# Nanobody variants against the ATP-binding protein FhuC

Target, the iron(3+)-hydroxamate import ATP-binding protein FhuC from Verrucomicrobiota: MESSHDIFRLHEITVHYGARCALERVTAQIPCGGLVALVGPNGAGKSTLLKALLGWLPLTRGEVRLGDRHPSHLHPRLAYLPQRAEVEWDFPVSVREVVAQGRWPVRGYFGRLTAADWQRVDEALEELDLTAFGGEQIRRLSGGQQQRMFLARAVAQGADIFLLDEPFTGLDLAATAELLHLLHRWRGQGRTVIAAVHDLPLVRVHFAHALLLDTRLVAAGSVDAVLTDDNLAAAYRQRIPVLGARP

Starting binder, a 126-residue nanobody: QVQLVESGGGLVQAGGSLRLSCAASGLTSSIHFMAWFRRAPGKEREFVAAIEWIAGVIYYADSVKGRFTISRDHAKNTVSLQMNSLRPEDTAVYYCAAQGPGFLKNPPDPDDYDYWGQGTRVTVSA

Folding the sequences together gives this model.
């Protein structure tokens, strides 16, 4: 059974961290099969929404579903790419070892990898142009290669929904272009990418759907309908100029 | 068998810093995550931070992101939590936890952790 037309349905999503409200009554639909951007100022709740889609957070109110399923029932379909700053890169582990961990959830309780599992690991490395680096230590990879390594782990897992937290931040122009090329190829294959992105010009060029957040949902829909002057003024009026603010 | 022993708790004034440490003994080759949880008086356990033991991917609760730093030392089988800019709401008993081999789905879910320490008390005064 393939997920030919799944939609995330968000209903009244509300999340608090103590007294701080991180998301307030977010209601939206997020289509699968394409590139979706979560945009908004720092502190707008973008990372919180990604974690809600993963089923990683207790919600103060509301619910998230993909079709009829709660996110906690979607493993191994969902994969999360953390911000690069959230990884300890100096640990001595090989690229192939990290990618192989993607098969552990599929193998369940006993965790032993078969020859077929290792074949899937090697196929994932090839898809992300990392075959030559499988034996390398992760600290020796470029920033773009490090990101591709975690994407390869997600591919080895069998994920078809990728939740990316600021995936372009800290990449040079060449690495950004390589990642964008990969994401467009995945869209063409029917995979879903939901990314928190700060670079609005990048979103206008490369993404089809967007959610604009400022603790509440300001707008959702096609990128052109969301990234209007009025909507951006509403979301960014307190802090950051609409033109070209970068994280 | 795995045993986790926390240390470093104590009394500190708001705005101060404290470093917690968790020593693991009984070495297992298949720890997927090491994590910190906390329990404030009258509340349920709350996720603080986790680290994937092999890959080094770090997860933080939003309430502590930017103030707390989790780290690991494989040579000493320890995980540490550097807590900066402490606030009275950080007052809690802090627990170290480890997830052994098996299917992992949700790093913040305490029900997915197999081993727990006894906890170390942190009190942040106004």
């Amino acid at each position: 059974m393939e997920s030919s037309h799944d939609i995330f349905r968000l209903h009244e999503i509300t999340v608090h961290y103590g007294a701080r409200c991180a998301l307030e009554r977010v209601t939206a639909q997020i289509p699968c099969g394409g590139l979706v951007a979560l945009v908004g100022p720092n502190g707008a709740g973008k990372s919180t929404l990604l974690k809600a889609l993963l089923g990683w957070l207790p919600l103060t109110r509301g619910e998230v579903r993909l079709g009829d399923r709660h996110p906690s029932h979607l493993h191994p379909r969902l994969a999360y790419l953390p911000q690069r700053a959230e990884v300890e890169w100096d640990f001595p582990v090989s690229v192939r070892e990290v990618v192989a961990q993607g098969r552990w959830p599929v193998r369940g309780y006993f965790g032993r990898l078969t020859a077929a599992d290792w074949q899937r690991v090697d196929e994932a490395l090839e898809e992300l142009d990392l075959t030559a680096f499988g034996g390398e230590q992760i600290r020796r990879l470029s920033g773009g290669q490090q990101q591709r390594m975690f994407l390869a782990r997600a591919v080895a897992q069998g994920a078809d929904i990728f939740l990316l937290d600021e995936p372009f931040t800290g990449l040079d122009l060449a690495a950004t272009a390589e990642l964008l090329h990969l994401l467009h190829r995945w869209r063409g294959q029917g995979r879903t990418v939901i990314a928190a992105v700060h670079d609005l010009p990048l979103v206008r060029v490369h993404f089809a759907h967007a959610l604009l957040l400022d603790t509440r949902l300001v707008a959702a829909g096609s990128v052109d309908a969301v990234l209007t002057d009025d909507n951006l003024a509403a979301a960014y009026r307190q802090r950051i100029p609409v033109l070209g603010a970068r994280p | 068998q795995v045993q986790l022993v926390e240390s470093g708790g104590g009394l500190v004034q708001a705005g101060g810093s404290l470093r917690l440490s968790c020593a693991a003994s009984g070495l297992t080759s298949s720890i997927h995550f090491m994590a910190w949880f906390r329990r404030a008086p009258g509340k349920e356990r709350e996720f603080v931070a986790a680290i994937e033991w092999i890959a080094g991917v770090i997860y933080y609760a939003d309430s502590v992101k930017g103030r707390f730093t989790i780290s690991r030392d494989h040579a000493k089988n320890t995980v540490s939590l550097q807590m900066n800019s402490l606030r009275p709401e950080d007052t809690a008993v802090y627990y170290c936890a480890a997830q052994g081999p098996g299917f992992l789905k949700n790093p913040p879910d305490p029900d997915d952790y197999d081993y727990w320490g006894q906890g170390t008390r942190v009190t942040v005064s106004a």

Numbering is sequential along each chain, not an antibody scheme. All structures and binding outcomes here are computed predictions, and none comes from an assay.

In the starting design, CDR2 residues Gly56 and Ile58 form backbone hydrogen bonds with target Glu88 and Glu86. Binder Ile54, Ala55 and Val57 cover a largely nonpolar patch that includes target Pro82, Val93, Val98 and Phe150. CDR3 reaches target Trp56, His75 and Pro105, while CDR1 meets target Trp104.

## F33N+G100R

As a result of F33N+G100R, the binder gains predicted affinity over the start, and this variant becomes the current lead. Neither position 33 in CDR1 nor position 100 in CDR3 holds a steady target contact before or after, so direct contacts do not explain the gain.

The binder shifts, adding a hydrogen bond from its Ala55 backbone to target Gln101 and losing the salt bridge from its Lys65 to target Glu86. The edits may act through loop shape, but their contributions cannot be separated.

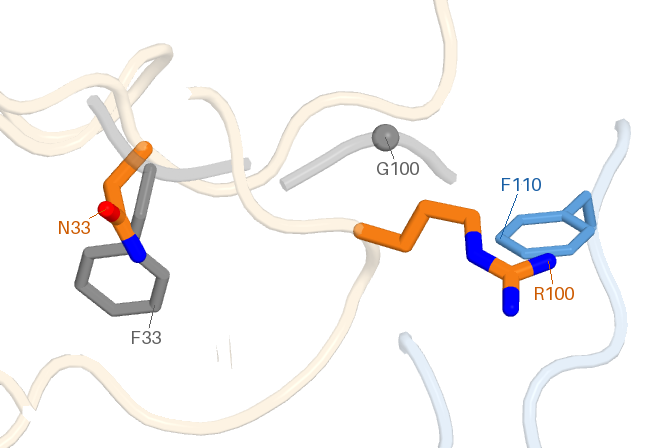
G100R and F33N are shown with target Phe110, with old side chains in gray, new ones in orange and target residues in blue. Each close-up shows one of several predicted models, with close polar atoms joined by dashes; the discussion ignores those that don't recur across predictions.

## G56P+N106P

The prediction for G56P+N106P is a large setback. In the current lead, Gly56 pairs with the backbone of target Glu88, while Asn106 in CDR3 hydrogen-bonds through its backbone to target Lys51 and rests against Trp56. The variant cannot be placed reliably on the target. Proline lacks an amide hydrogen and restricts the backbone, so either edit could disrupt these bonds.

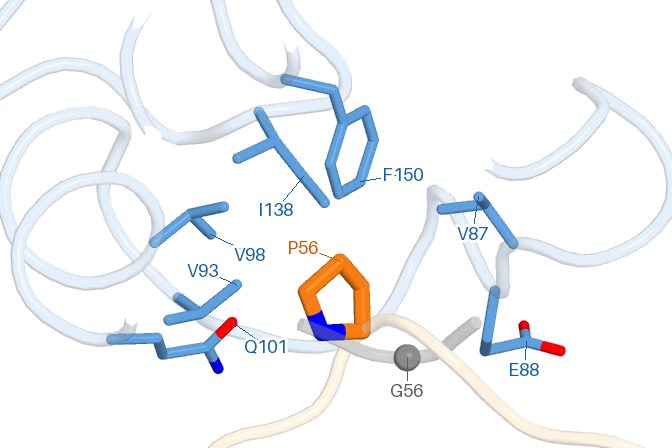
G56P is shown among target Val87, Glu88, Val98 and Phe150.

## Y59K+R100I

Carrying Y59K+R100I, the binder is expected to interact far more weakly than the current lead. Tyr59 in CDR2 lies against target Glu86, whereas binder Arg100 has no consistent partner. Lysine might seem a good match for that glutamate, but no dependable complex emerges. Losing the aromatic ring, altering CDR3, or both could be responsible.

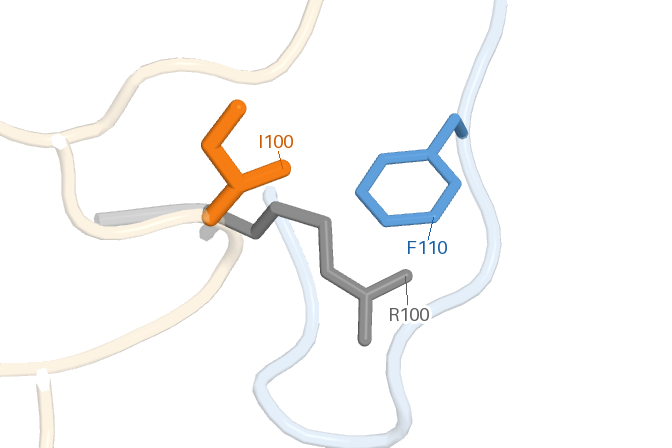
R100I is overlaid on the earlier design's pose, with target Phe110.

## G56I

The G56I variant is predicted to be a far weaker binder than the current lead. With no credible bound arrangement, the fate of the backbone bond to target Glu88 is unknown. This single edit does show that CDR2 position 56 is sensitive on its own. Glycine probably allows a close approach or backbone conformation that neither isoleucine nor proline can match.

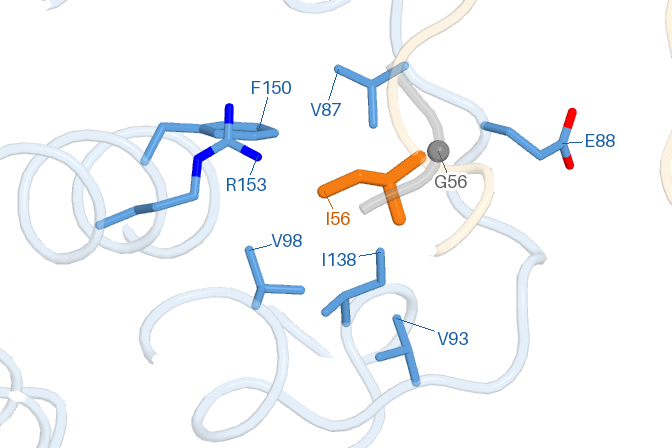
G56I is shown with target Val87, Glu88, Val93, Ile138 and Phe150.

## I54Y+P101I

With I54Y+P101I, much of the current lead's predicted affinity is lost. Before the edits, Ile54 in CDR2 contacts target Glu97 and Gln101, and Pro101 in CDR3 sits against target Trp104. Afterward, the binder's placement is uncertain. Tyrosine may be too bulky beside that target helix, or removing proline may loosen CDR3.

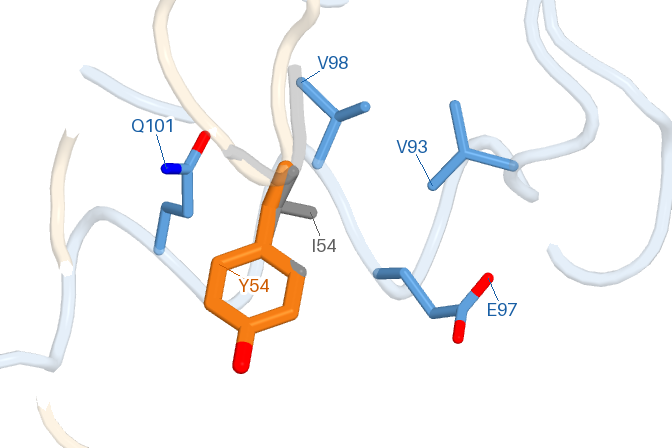
I54Y is superimposed on the earlier pose beside target Val93, Glu97, Val98 and Gln101.

## G102D+F103H

In summary, G102D+F103H is a computed setback against the current lead. CDR3 position 102 has no lasting contact as either glycine or aspartate. Its neighbor trades phenylalanine packing against target His75 for a histidine hydrogen bond to the backbone of target Pro105.

The binder also moves, parting its Lys105 from target Trp56 and losing the packing of its Asn106 against target Lys51, although its Asp62 gains a salt bridge to target Arg20. The new polar contacts may not repay the lost packing.

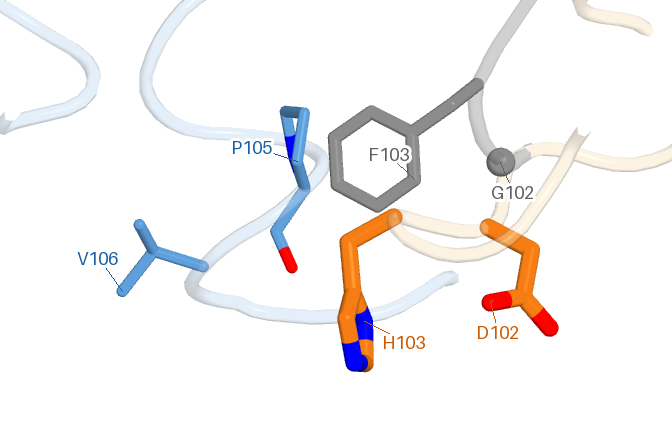
F103H and G102D appear with target Pro105 and Val106, with the old binder laid onto the new pose.

## V57I

Carrying V57I, the binder forms a far weaker modelled interaction than the current lead. Both side chains at this CDR2 position touch target Pro82 and Phe150, so the contacts alone do not explain the drop. Isoleucine adds just one methylene group, which suggests a nonpolar site with little room to spare.

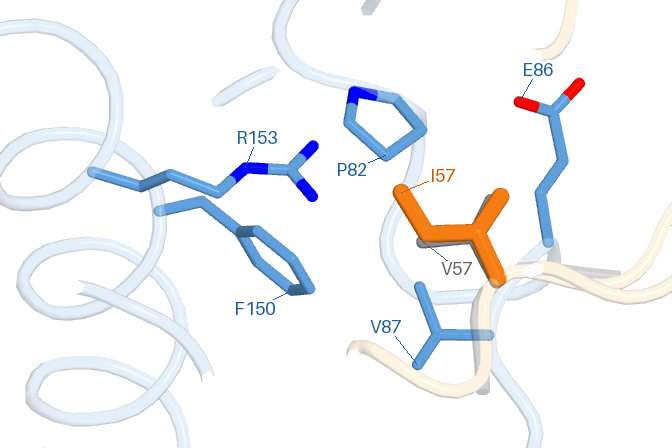
V57I is shown with target Pro82, Glu86, Val87, Phe150 and Arg153.

## V57H+F103V

The V57H+F103V variant is expected to bind far more weakly than the current lead. Binder Val57, which meets target Pro82 and Phe150, becomes larger and more polar, while binder Phe103 loses the ring that meets target His75. The resulting complex is too uncertain to interpret. Crowding at position 57 would agree with V57I, though this pair does not isolate it.

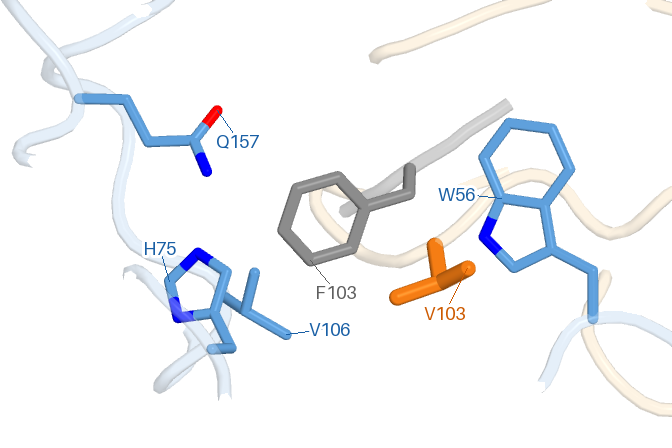
F103V is overlaid on the earlier pose with target Trp56, His75, Val106 and Gln157.

## H32L+R100E

As a result of H32L+R100E, predicted affinity falls far below that of the current lead. His32 in CDR1 grazes target Gln101, whereas leucine finds no steady partner. Binder Glu100 only brushes target Gly108 and Tyr109.

Elsewhere, binder Asp112 gains a salt bridge with target Arg107, but binder Ala55 loses its hydrogen bond to target Gln101 and binder Phe103 leaves target His75. An added salt bridge does not guarantee a better interface overall.

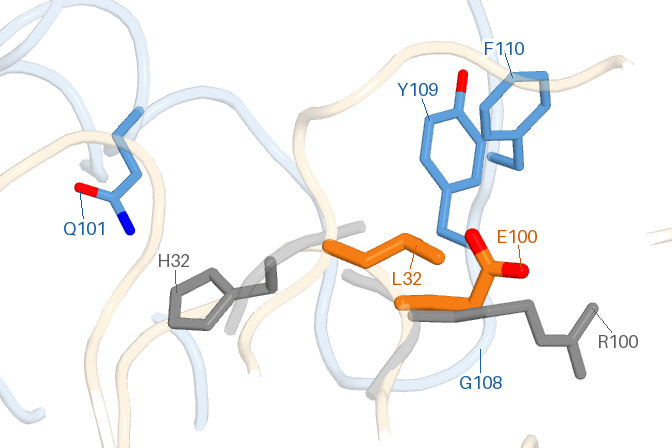
R100E and H32L are shown with target Gln101, Gly108, Tyr109 and Phe110.

## S30N+R100S

The prediction for S30N+R100S is a large improvement, and this variant becomes the current lead. Ser30 in CDR1 only skims target Phe110, but asparagine, with its longer reach and amide group, hydrogen-bonds to the backbone of target Tyr109.

Binder Ser100, like the arginine it replaces, has no stable contact. Next to it, however, Pro101 gains packing against target Pro105 and Arg107, and binder Gly102 pairs with the backbone of target Val106. Serine may help CDR3 settle there, but the credit belongs to the two edits together.

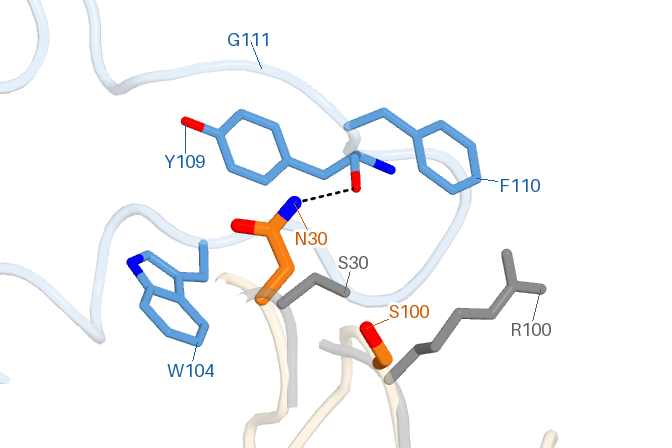
S30N and R100S are shown with target Trp104, Tyr109, Phe110 and Gly111.

## A55V+P101L

Carrying A55V+P101L, the binder is predicted to hold the target far more weakly than the current lead does. Ala55 in CDR2 fits against target Val98 and Phe150, with its backbone bonded to Gln101. Binder Pro101 contacts target Pro105, Arg107 and Tyr109. No trustworthy pose results from enlarging both. Valine may crowd the nonpolar patch, and leucine may remove a useful constraint on CDR3.

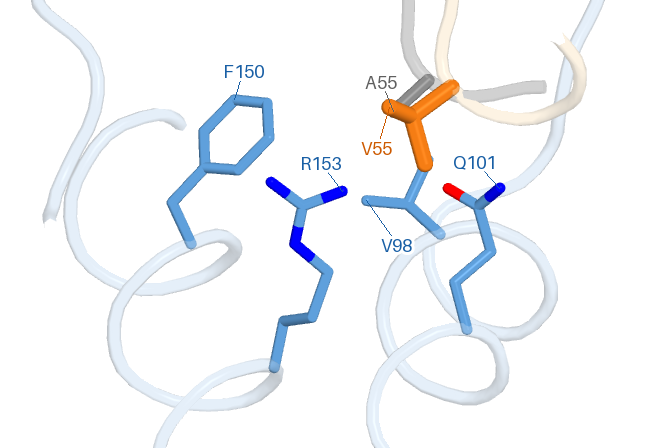
A55V is laid onto the earlier pose among target Val98, Gln101, Phe150 and Arg153.

## P108F

The P108F variant is a stronger predicted binder than the current lead and replaces it. Pro108 in CDR3 makes no persistent contact, whereas phenylalanine reaches target Lys51, Trp56 and Leu57. An aromatic ring suits this surface of indole and aliphatic carbon, and covering it plausibly explains the gain.

The pose also adjusts. Binder Asn30 meets target Trp104 and binder Asp62 forms a salt bridge with target Arg20, while the losses include the hydrogen bond from binder Ala55 to target Gln101.

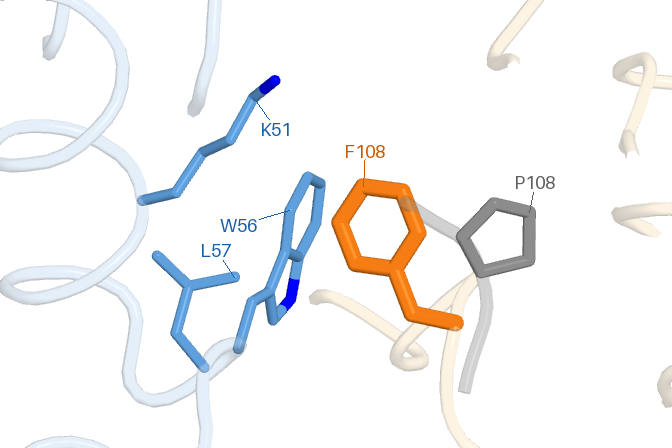
P108F is shown with target Lys51, Trp56 and Leu57.

## G56K+V57E

With G56K+V57E, computed affinity drops sharply from that of the current lead. Binder Gly56 bonds to the backbone of target Glu88, and binder Val57 nestles against target Pro82 and Phe150. Their replacements leave no well-defined complex. Long, charged side chains probably fit poorly here, consistent with the other edits at both positions.

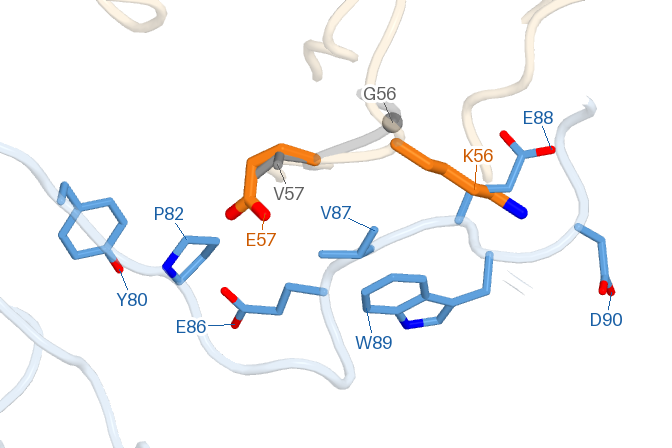
V57E and G56K are overlaid on the earlier pose with target Tyr80, Pro82, Glu86, Val87 and Glu88.

## F103G

In summary, F103G is predicted to be roughly neutral, and the current lead keeps Phe103. This CDR3 residue contacts target His75, Pro76, Pro105, Val106 and Gln157, with a backbone hydrogen bond to His75. Glycine retains only glancing contact with His75 and Pro105, and binder Asn30 loses its hold on target Tyr109. The contacts do not explain why so much can go at so little cost.

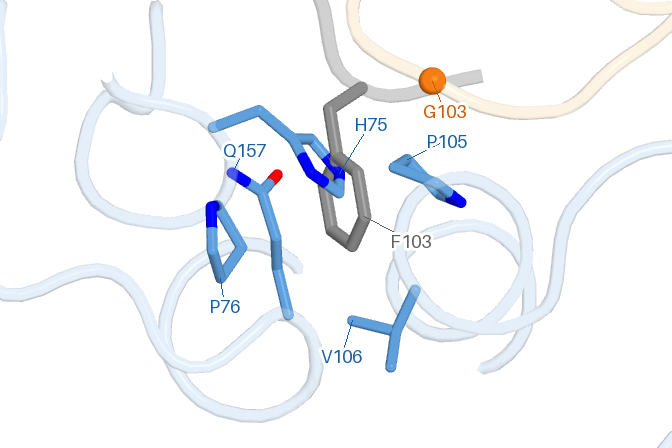
F103G is shown with target His75, Pro76, Pro105, Val106 and Gln157.

## S30N+F33N+G100S+P108F

The best design overall carries these edits relative to the start: QVQLVESGGGLVQAGGSLRLSCAASGLTSNIHNMAWFRRAPGKEREFVAAIEWIAGVIYYADSVKGRFTISRDHAKNTVSLQMNSLRPEDTAVYYCAAQSPGFLKNPFDPDDYDYWGQGTRVTVSA

It is predicted to bind far better than the starting nanobody, and its interface is modelled with confidence.

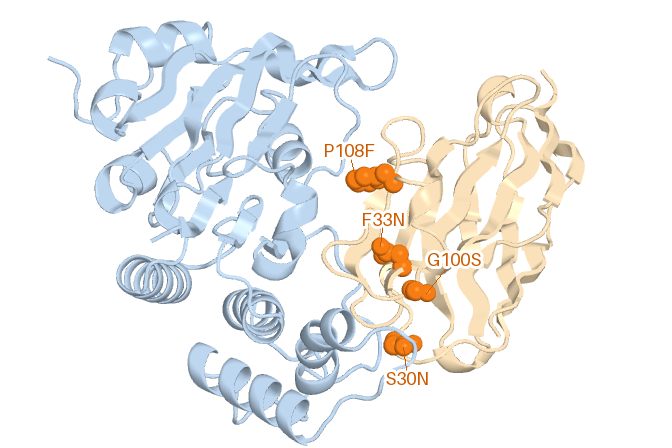
The whole final complex shows the target in pale blue and the binder in pale orange, with side chains that differ from the start as orange spheres.

## What this target wants from a binder

The predictions favor a compact CDR2: glycine at 56, backbone pairing from binder Gly56 and Ile58 to target Glu88 and Glu86, and small nonpolar residues at 55 and 57 against target Phe150. Binder Glu52, Asp62 and Arg72 form salt bridges with target Arg153, Arg20 and Glu88, though no variant tests them.

Around that core, they favor phenylalanine at binder position 108, beside target Trp56. They also favor binder Asn30, which reaches the target Tyr109 backbone, along with Asn33 and Ser100, although support for these three comes only from paired edits. Binder Phe103 appears dispensable despite its broad contacts.

The clearest thing to avoid is added bulk at binder positions 56 and 57, even the step from valine to isoleucine. Enlarging binder Ile54 or Ala55, or replacing its His32, Tyr59 or Pro101, also accompanies large predicted losses, but always alongside another edit.